# Designing a minibinder against an HxlR-type helix-turn-helix protein

The target is an HTH hxlR-type domain-containing protein from Robiginitomaculaceae, possibly just one domain of it: MSWSSLLKDNSSMAKAVDLVGDRWSLMVLSGCFSGVCRFNQFESFLGINRNLLSARLDKLVDAGLLVRHLYNASPPRYEYQLTNIAQDLRPIIVGLSAWAECHFTKTDAPLTVVHKKCEQKVEVIIRCKSCEIQVSNDDVATKLNPCAGPEALRLFESMSPTSKIID

The starting design is an 84-residue minibinder: KPTITMTGTSAEIIAAVEARWQQRAQRHQQRLRRVQGPGTPEERRRRERQERQYEFQDEDLYDQEDQILAAAEAAEGTTTITVT

Computed backbone of the complex, before any changes:
């Protein structure tokens, strides 16, 4: 089983990794959520090679996560803005940063994501959409959908019984 | 990327920056006309990607000029402003 096979079978996790699963795409998006929007700001913020940055910005625009916007007419200047689809990534990006701060950077972290009102650290939780309650990690499982192809079925069959819904 | 040095009164430096802006905007418009010229959709996309590199170079100069304008507005009399 290969990564390309999961992508062809419409694995949601494979799709997410294909879209944003490299370090530079994640860091560009993190910059966008912090208000970084111009090419030279991204370059300075990330220290990334210009050709690589250009390719990552193009990829994110092609994926519908960013739009290139004319923000000044005289002289004409452009910036990159998050789309509504990309805004839904904010809890995920915040969660990665908070997780890394909690376990790895700790007191050496130069920046901390906080709640504006009380200035305390934020926490990312799993919430059931239907029940509207917080769900613990032990209460999360994978369900096989009727549209699953052969690659997805093989993956599902290999999962631990405690990690899946068996009907 | 290049160092820019300007000397003059605030008004002279502001006018010089605005003249640079007008010339660069004219070149940008000329490049956009060429990018939008005839070709297949694939050929146009290729020209758009190549054009982006020139726009990023222009943004370097605009950022330096923003710094020059900010310094010129704070200055009194004749001054020399250098940015990298």
């Amino acid at each position: 089983m290969s990564w390309s096979s999961l992508l062809k079978d419409n694995s949601s996790m494979a799709k997410a990794v294909d879209l944003v699963g490299d370090r530079w795409s994640l860091m560009v998006l993190s910059g966008c959520f912090s208000g970084v929007c111009r090419f030279n700001q991204f370059e300075s913020f990330l220290g990334i090679n210009r050709n690589l940055l250009s390719a990552r910005l193009d990829k994110l625009v092609d994926a519908g996560l960013l739009v290139r916007h004319l923000y000044n007419a005289s002289p004409p200047r452009y910036e990159y803005q998050l789309t509504n689809i990309a805004q839904d990534l904010r809890p995920i990006i915040v969660g990665l940063s908070a997780w890394a701060e909690c376990h790895f950077t700790k007191t050496d972290a130069p920046l901390t994501v906080v709640h504006k009102k009380c200035e305390q650290k934020v926490e990312v939780i799993i919430r059931c959409k239907s029940c509207e309650i917080q769900v613990s990690n032990d209460d999360v499982a994978t369900k096989l959908n009727p549209c699953a192809g052969p690659e997805a079925l093989r993956l599902f069959e290999s999962m631990s019984p405690t990690s899946k819904i068996i009907d | 990327k290049p160092t820019i040095t300007m000397t003059g009164t605030s008004a002279e430096i502001i006018a010089a920056v605005e003249a640079r802006w007008q010339q660069r905007a004219q070149r940008h418009q000329q490049r956009l006309r060429r990018v939008q010229g005839p070709g297949t959709p694939e050929e146009r996309r290729r020209r758009e990607r190549q054009e982006r590199q020139y726009e990023f170079q222009d943004e370097d100069l605009y950022d330096q000029e923003d710094q020059i304008l900010a310094a010129a507005e704070a200055a009194e009399g004749t001054t020399t402003i250098t940015v990298t």

The site spans the target's helical residues F39, N40, E43, R50, S54, L57 and D58, strand residues R68, R77, Y78 and Y80, and loop residues R38, P75 and P76. The binder's second helix lies across it, offering several carboxylates to the arginines, while its first helix meets the prolines. All structures and outcomes here are computed predictions, untested at the bench.

Each round mutates the current lead, initially the starting design, and is judged against it.

## The acidic face of helix 2

Round 1. Once E59R and D63N are introduced, the binder is predicted to bind far more weakly. In the lead, its E59 and D63 both form salt bridges with the target's R38 and R77 and hydrogen-bond to N40. Reversing one charge and erasing the other plausibly spoils that match, and the variant cannot be placed reliably.

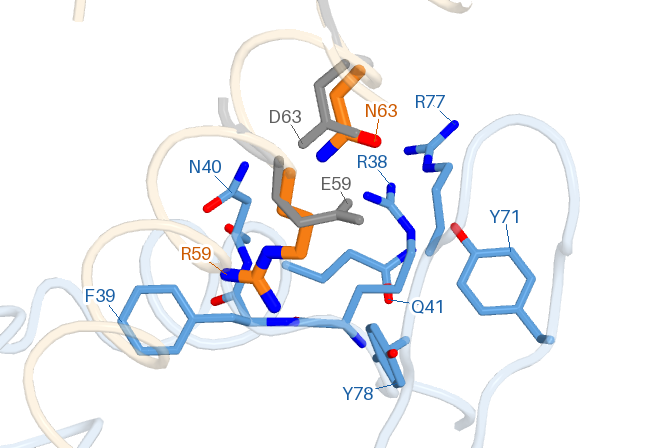
E59R and D63N, overlaid on the lead's pose near target R38, N40 and R77, with old side chains gray, new ones orange and target residues blue. These views use one predicted model apiece and draw its polar contacts as dashes; the text counts only contacts that most of the models share.

Round 2. Should the binder carry E55M, its predicted affinity falls steeply. E55 pairs with the target's R68 and rests against Y78. Methionine could supply the packing but not the charge, so the lack of a credible pose suggests that the carboxylate matters.

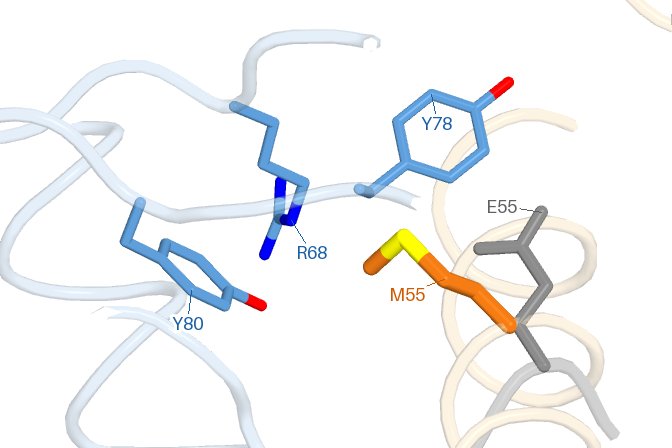
E55M beside target R68, Y78 and Y80.

Round 3. Assuming the binder acquires E55A, E59Y and D66E, the modelled complex is much less stable, with no settled geometry. D66E keeps the charge that meets the target's R77, but the other mutations remove acids facing R68, R38 and R77. Their individual costs cannot be separated.

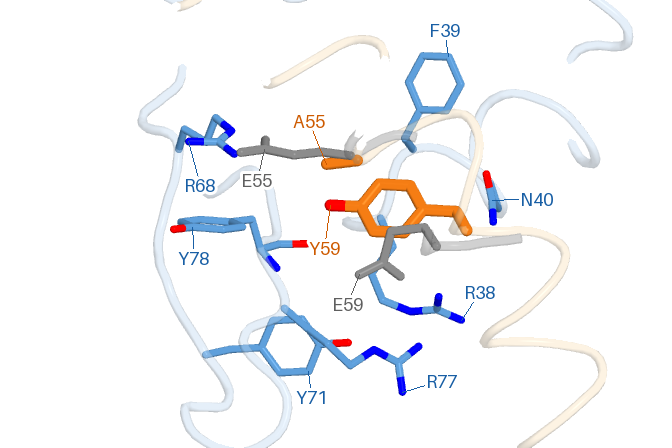
E59Y and E55A on the lead's pose, near target R38, R68, R77 and Y78.

Round 4. With E59T, D60G and D66L, predicted binding is far weaker. The binder's D60 normally bridges to the target's R50 and hydrogen-bonds to N40. All three positions lose their charge, and glycine may also loosen the helix; no convincing complex emerges.

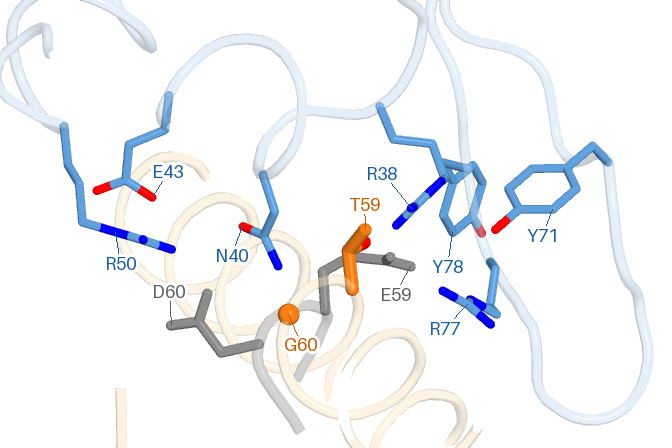
E59T and D60G on the lead's pose, near target R38, N40, R50 and R77.

Round 5. Should the binder carry E59K, D63E and D66I, its expected affinity drops sharply, and its placement becomes uncertain. Position 63 stays acidic, but lysine brings positive charge toward the target's R38 and R77, and isoleucine cannot replace D66's salt bridge.

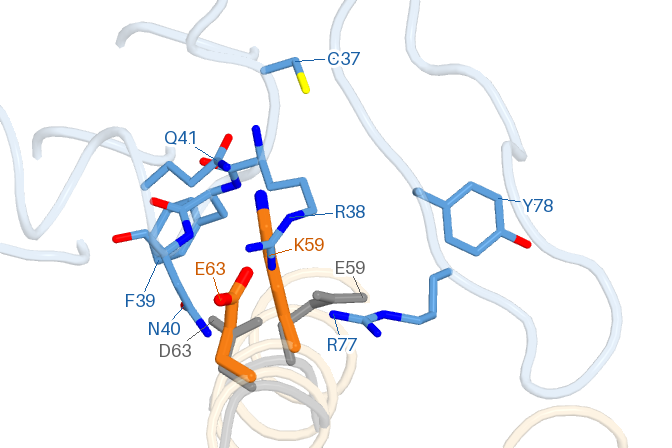
E59K and D63E on the lead's pose, near target R38, N40 and R77.

Round 6. Given E59R alone, the complex is predicted to be far less stable, again without a trustworthy pose. This reversal is therefore enough to account for round 1, presumably because it sets an arginine against the target's R38 and R77.

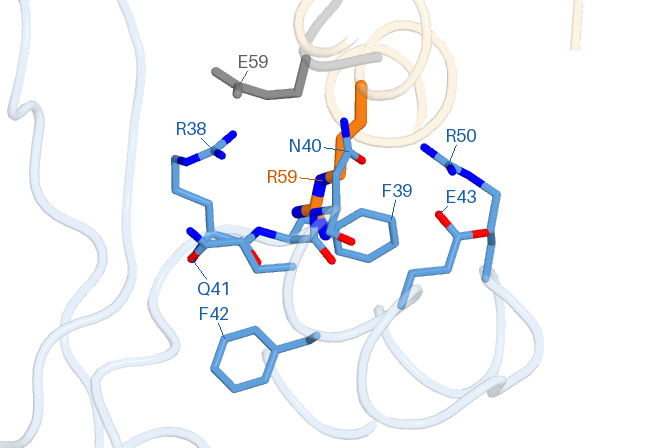
E59R on the lead's pose, near target R38, F39 and N40.

Round 7. Once R49E, R52P and E59M are in place, the modelled binder is much weaker and finds no definite position. Its R49 only grazes the target's D58, whereas R52 forms a salt bridge there and leans on R68. Proline removes that bridge and probably distorts the helix, although losing E59 could suffice.

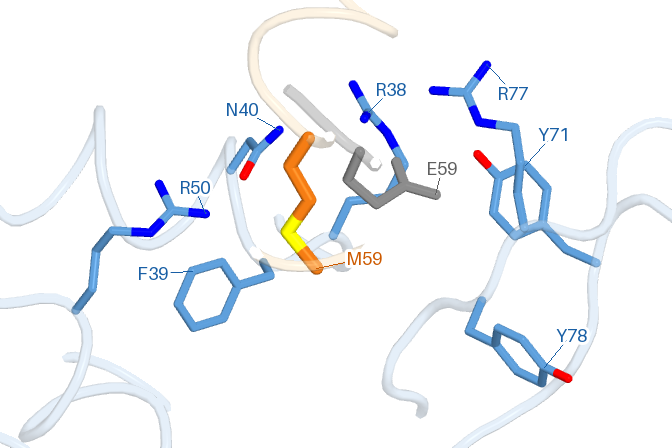
E59M on the lead's pose, near target R38, N40 and R77.

Round 8. Should the binder carry D63S, its predicted affinity holds about steady. Serine keeps the hydrogen bond to the target's N40 but gives up the bridges to R38 and R77, and the binder's E59 also lets go of R38. Charge at 63 thus seems dispensable. With no clear gain, the starting design remains the lead.

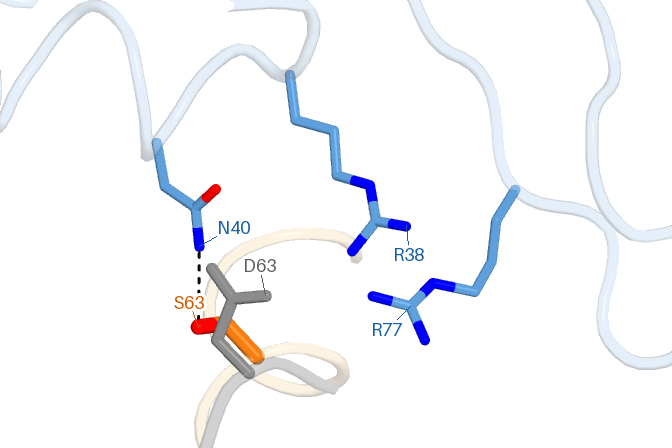
D63S beside target R38, N40 and R77.

## Around the target's F39 and proline loop

Round 9. Assuming the binder acquires F56Y, the computed complex is more stable, and this becomes the current lead. The ring still packs against the target's F39 and S54. A backbone hydrogen bond to R50 goes, but tyrosine makes one to Y80, while the binder's H28 gains packing and a hydrogen bond with Y78. The added hydroxyl likely helps by finding a polar partner without sacrificing the ring.

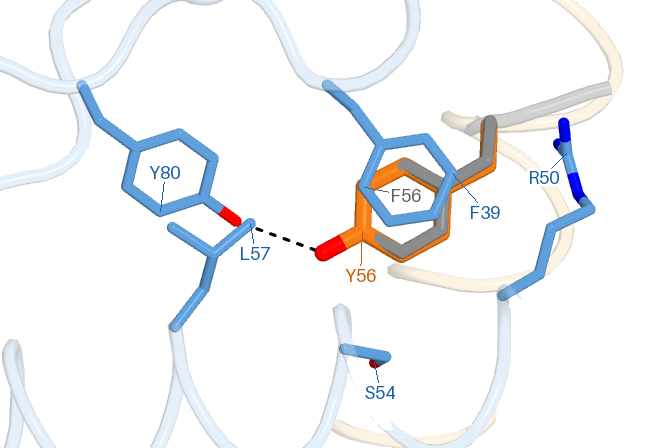
F56Y among target F39, R50, S54, L57 and Y80.

Round 10. Once W21R and Y62N are introduced, the binder is predicted to bind more tightly, and both are carried forward. Like the tryptophan, R21 lies against the target's P75, though its charge is now near R77. N62 keeps the tyrosine's contact with P75 and trades packing on R77 for a hydrogen bond to the P76 backbone.

Elsewhere, the binder's A25 shifts from the target's P76 to S74, and E55 gains a hydrogen bond to Y78. E59 settles against F39, losing its R77 bridge and rearranging its hydrogen bonding with N40. The new bond from N62 is an attractive explanation, but neither mutation is tried alone.

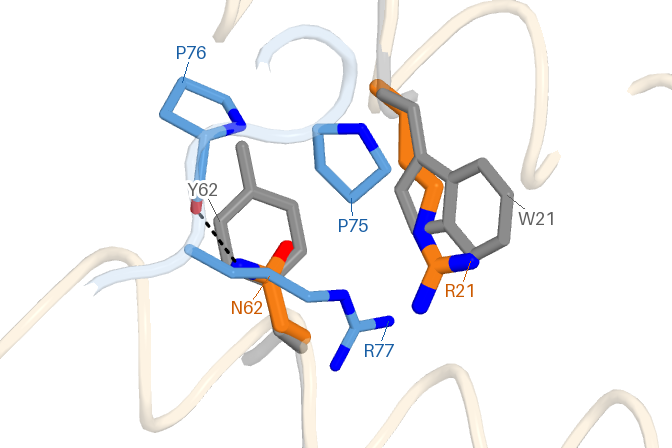
Y62N and W21R beside target P75, P76 and R77.

Round 11. Should the binder carry A25F, its modelled affinity falls a long way. Alanine in helix 1 touches the target's S74; phenylalanine reaches A73 and P76 instead. The binder's D63 gains a bridge to R77, but N62 loses the P76 backbone, and E59 loses F39 and the N40 backbone. The bulky ring seems to push its neighbours out of position.

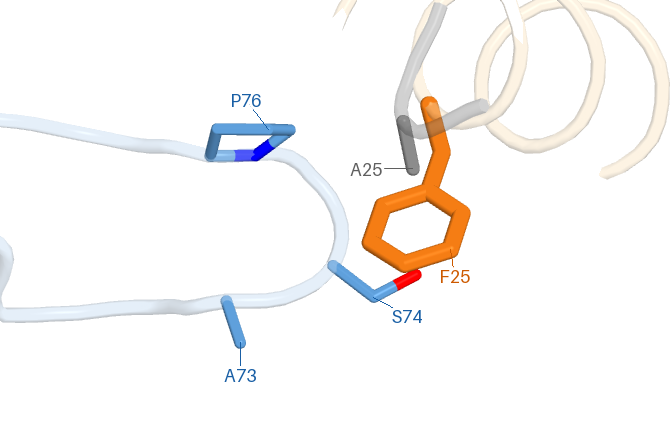
A25F beside target A73, S74 and P76.

Round 12. With A25F, E42R and V83A together, the predicted complex is much less stable. Binder positions 42 and 83 make no lasting target contact, before or after. F25 sits on the target's P76, and again N62 loses its backbone bond and E59 its packing on F39, while E55's hydrogen bond to Y78 also goes. Given round 11, A25F is the likely cause.

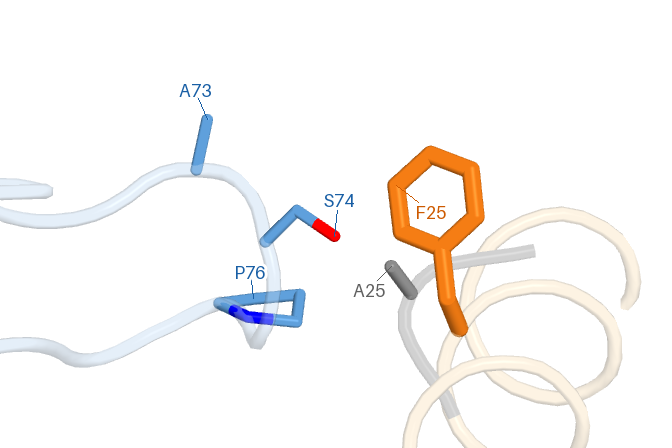
A25F in this variant, with target A73, S74 and P76.

## The contacts with S54, N40 and Y78

Round 13. Once Q53M and E59V are introduced, expected binding is far weaker, with no dependable pose. Methionine is a poor substitute for Q53's hydrogen bond to the target's S54, and valine can neither pair with R38 nor offer a polar group to the N40 backbone. Either loss may contribute.

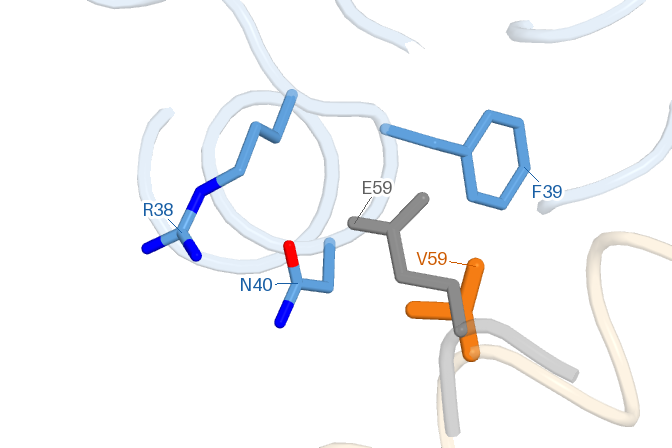
E59V beside target R38, F39 and N40.

Round 14. Should the binder carry H28Y and E59T, its computed affinity plunges. H28 fits against the target's P76 and Y78 and hydrogen-bonds to the latter. Tyrosine might crowd that spot, but the pose is too uncertain to tell, and E59's charge is gone too.

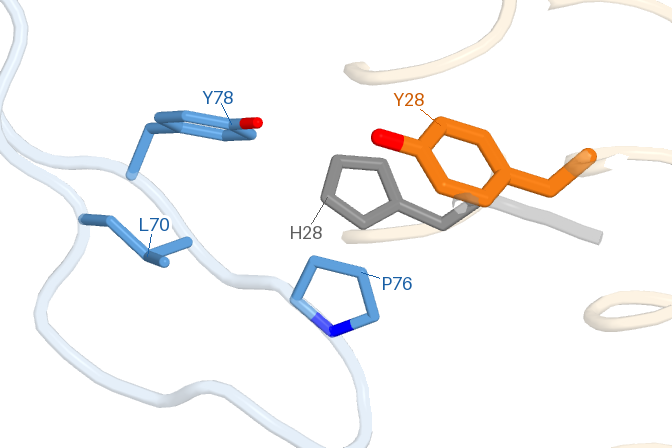
H28Y beside target L70, P76 and Y78.

Round 15. Assuming the binder acquires E55L and E59K, the complex is predicted to be far less stable, and its arrangement is unresolved. Leucine cannot reproduce E55's polar contacts with the target's R68 and Y78, and lysine would face R38. Both changes echo the single mutations of rounds 2 and 6.

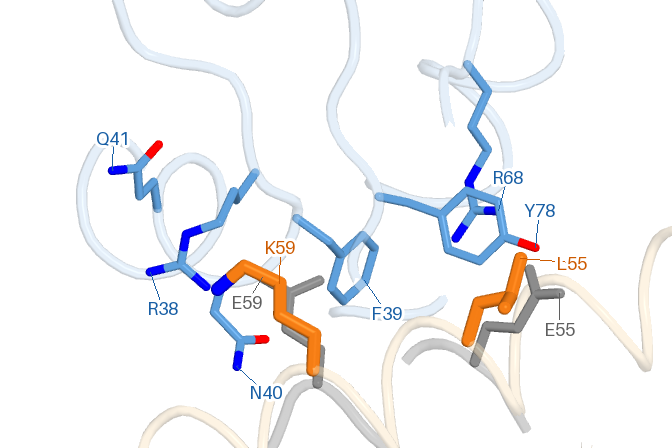
E59K and E55L on the lead's pose, near target R38, N40, R68 and Y78.

## The binder's outer surface

Round 16. Once R34Q, E51Q and E73R are introduced, the binder is predicted to be tighter, and all three join the current lead. None of these helical positions touches the target consistently, before or after, and the only interface change is that the binder's A25 leaves the target's S74. The contacts do not explain this gain.

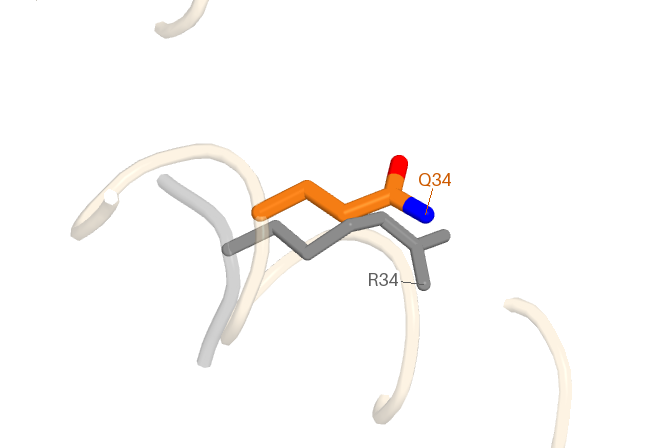
R34Q, with no target residue close enough to draw.

## The surface by F39 and R50

Round 17. Should the binder carry Y56R, its predicted affinity falls heavily. Arginine still lies on the target's F39, but exchanges the Y80 hydrogen bond for one to S54 and brings positive charge near R50. The binder's E59 switches from R38 to R68, its H28 leaves P76, and its Q53 leaves S54. New bridges from its R49 and R52 to the target's D62 do not compensate. A neutral aromatic apparently suits this spot better.

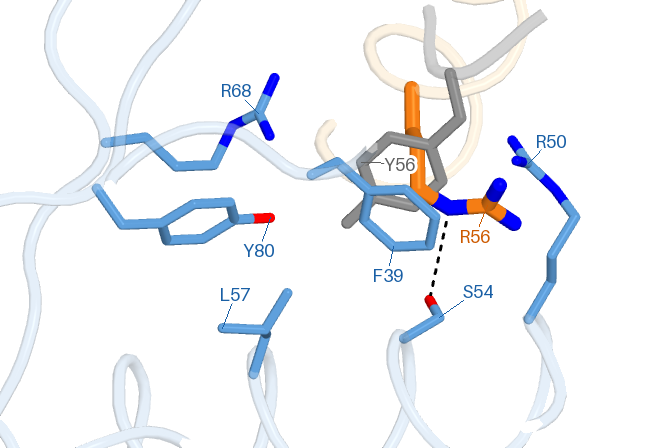
Y56R among target F39, R50, S54 and Y80.

Round 18. Assuming the binder acquires E59D and D60P, the modelled complex is much less stable. D59 still touches the target's N40, but lacks glutamate's bridge to R38 and its hydrogen bonds to the F39 and N40 backbone. Proline merely brushes N40, abandoning D60's hydrogen bond there and its bridge to R50. The binder's N62 also loses the P76 backbone. Aspartate may be too short, but proline in a helix could itself cause these losses.

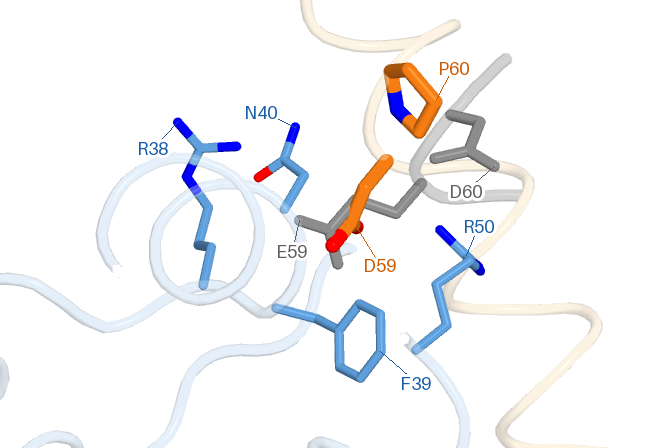
E59D and D60P beside target R38, F39, N40 and R50.

## The resulting design

The best design is the lead from round 16, carrying W21R, R34Q, E51Q, F56Y, Y62N and E73R. It has a confidently modelled interface and is predicted to bind far better than the start.

Its sequence is: KPTITMTGTSAEIIAAVEARRQQRAQRHQQRLRQVQGPGTPEERRRRERQQRQYEYQDEDLNDQEDQILAAARAAEGTTTITVT

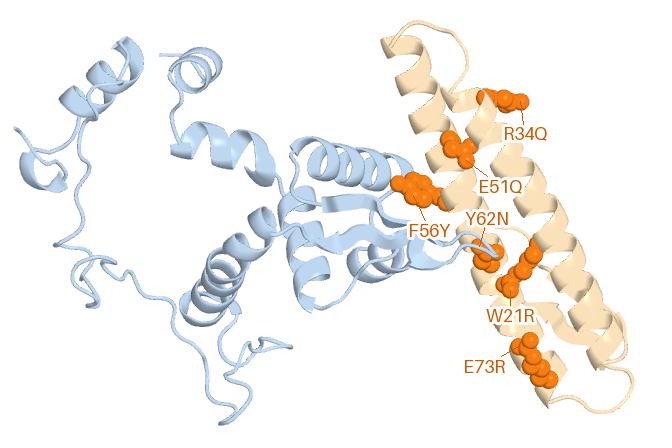
The whole final complex, with the target pale blue, the binder pale orange and side chains that differ from the start as orange spheres.

## What this target wants

The predictions favor a helix presenting glutamate at binder position 55, for the target's R68 and Y78, and at 59, for R38 and the F39–N40 backbone. Between them, position 56 does best as tyrosine, resting on F39 and reaching Y80. Position 63 can be aspartate or serine, both of which hydrogen-bond to N40.

Against the target's proline loop, the models prefer a small residue at binder position 25 and, as a pair, R21 with N62. The binder's H28, R52, Q53, D60 and D66 engage the target's Y78, D58, S54, R50 and R77, respectively. They seem worth keeping, though none is mutated alone.

The predictions argue against positive charge at 56 or 59, replacing either key glutamate, and bulk at 25. Proline within helix 2 also looks risky, although it only appears alongside a change to E59.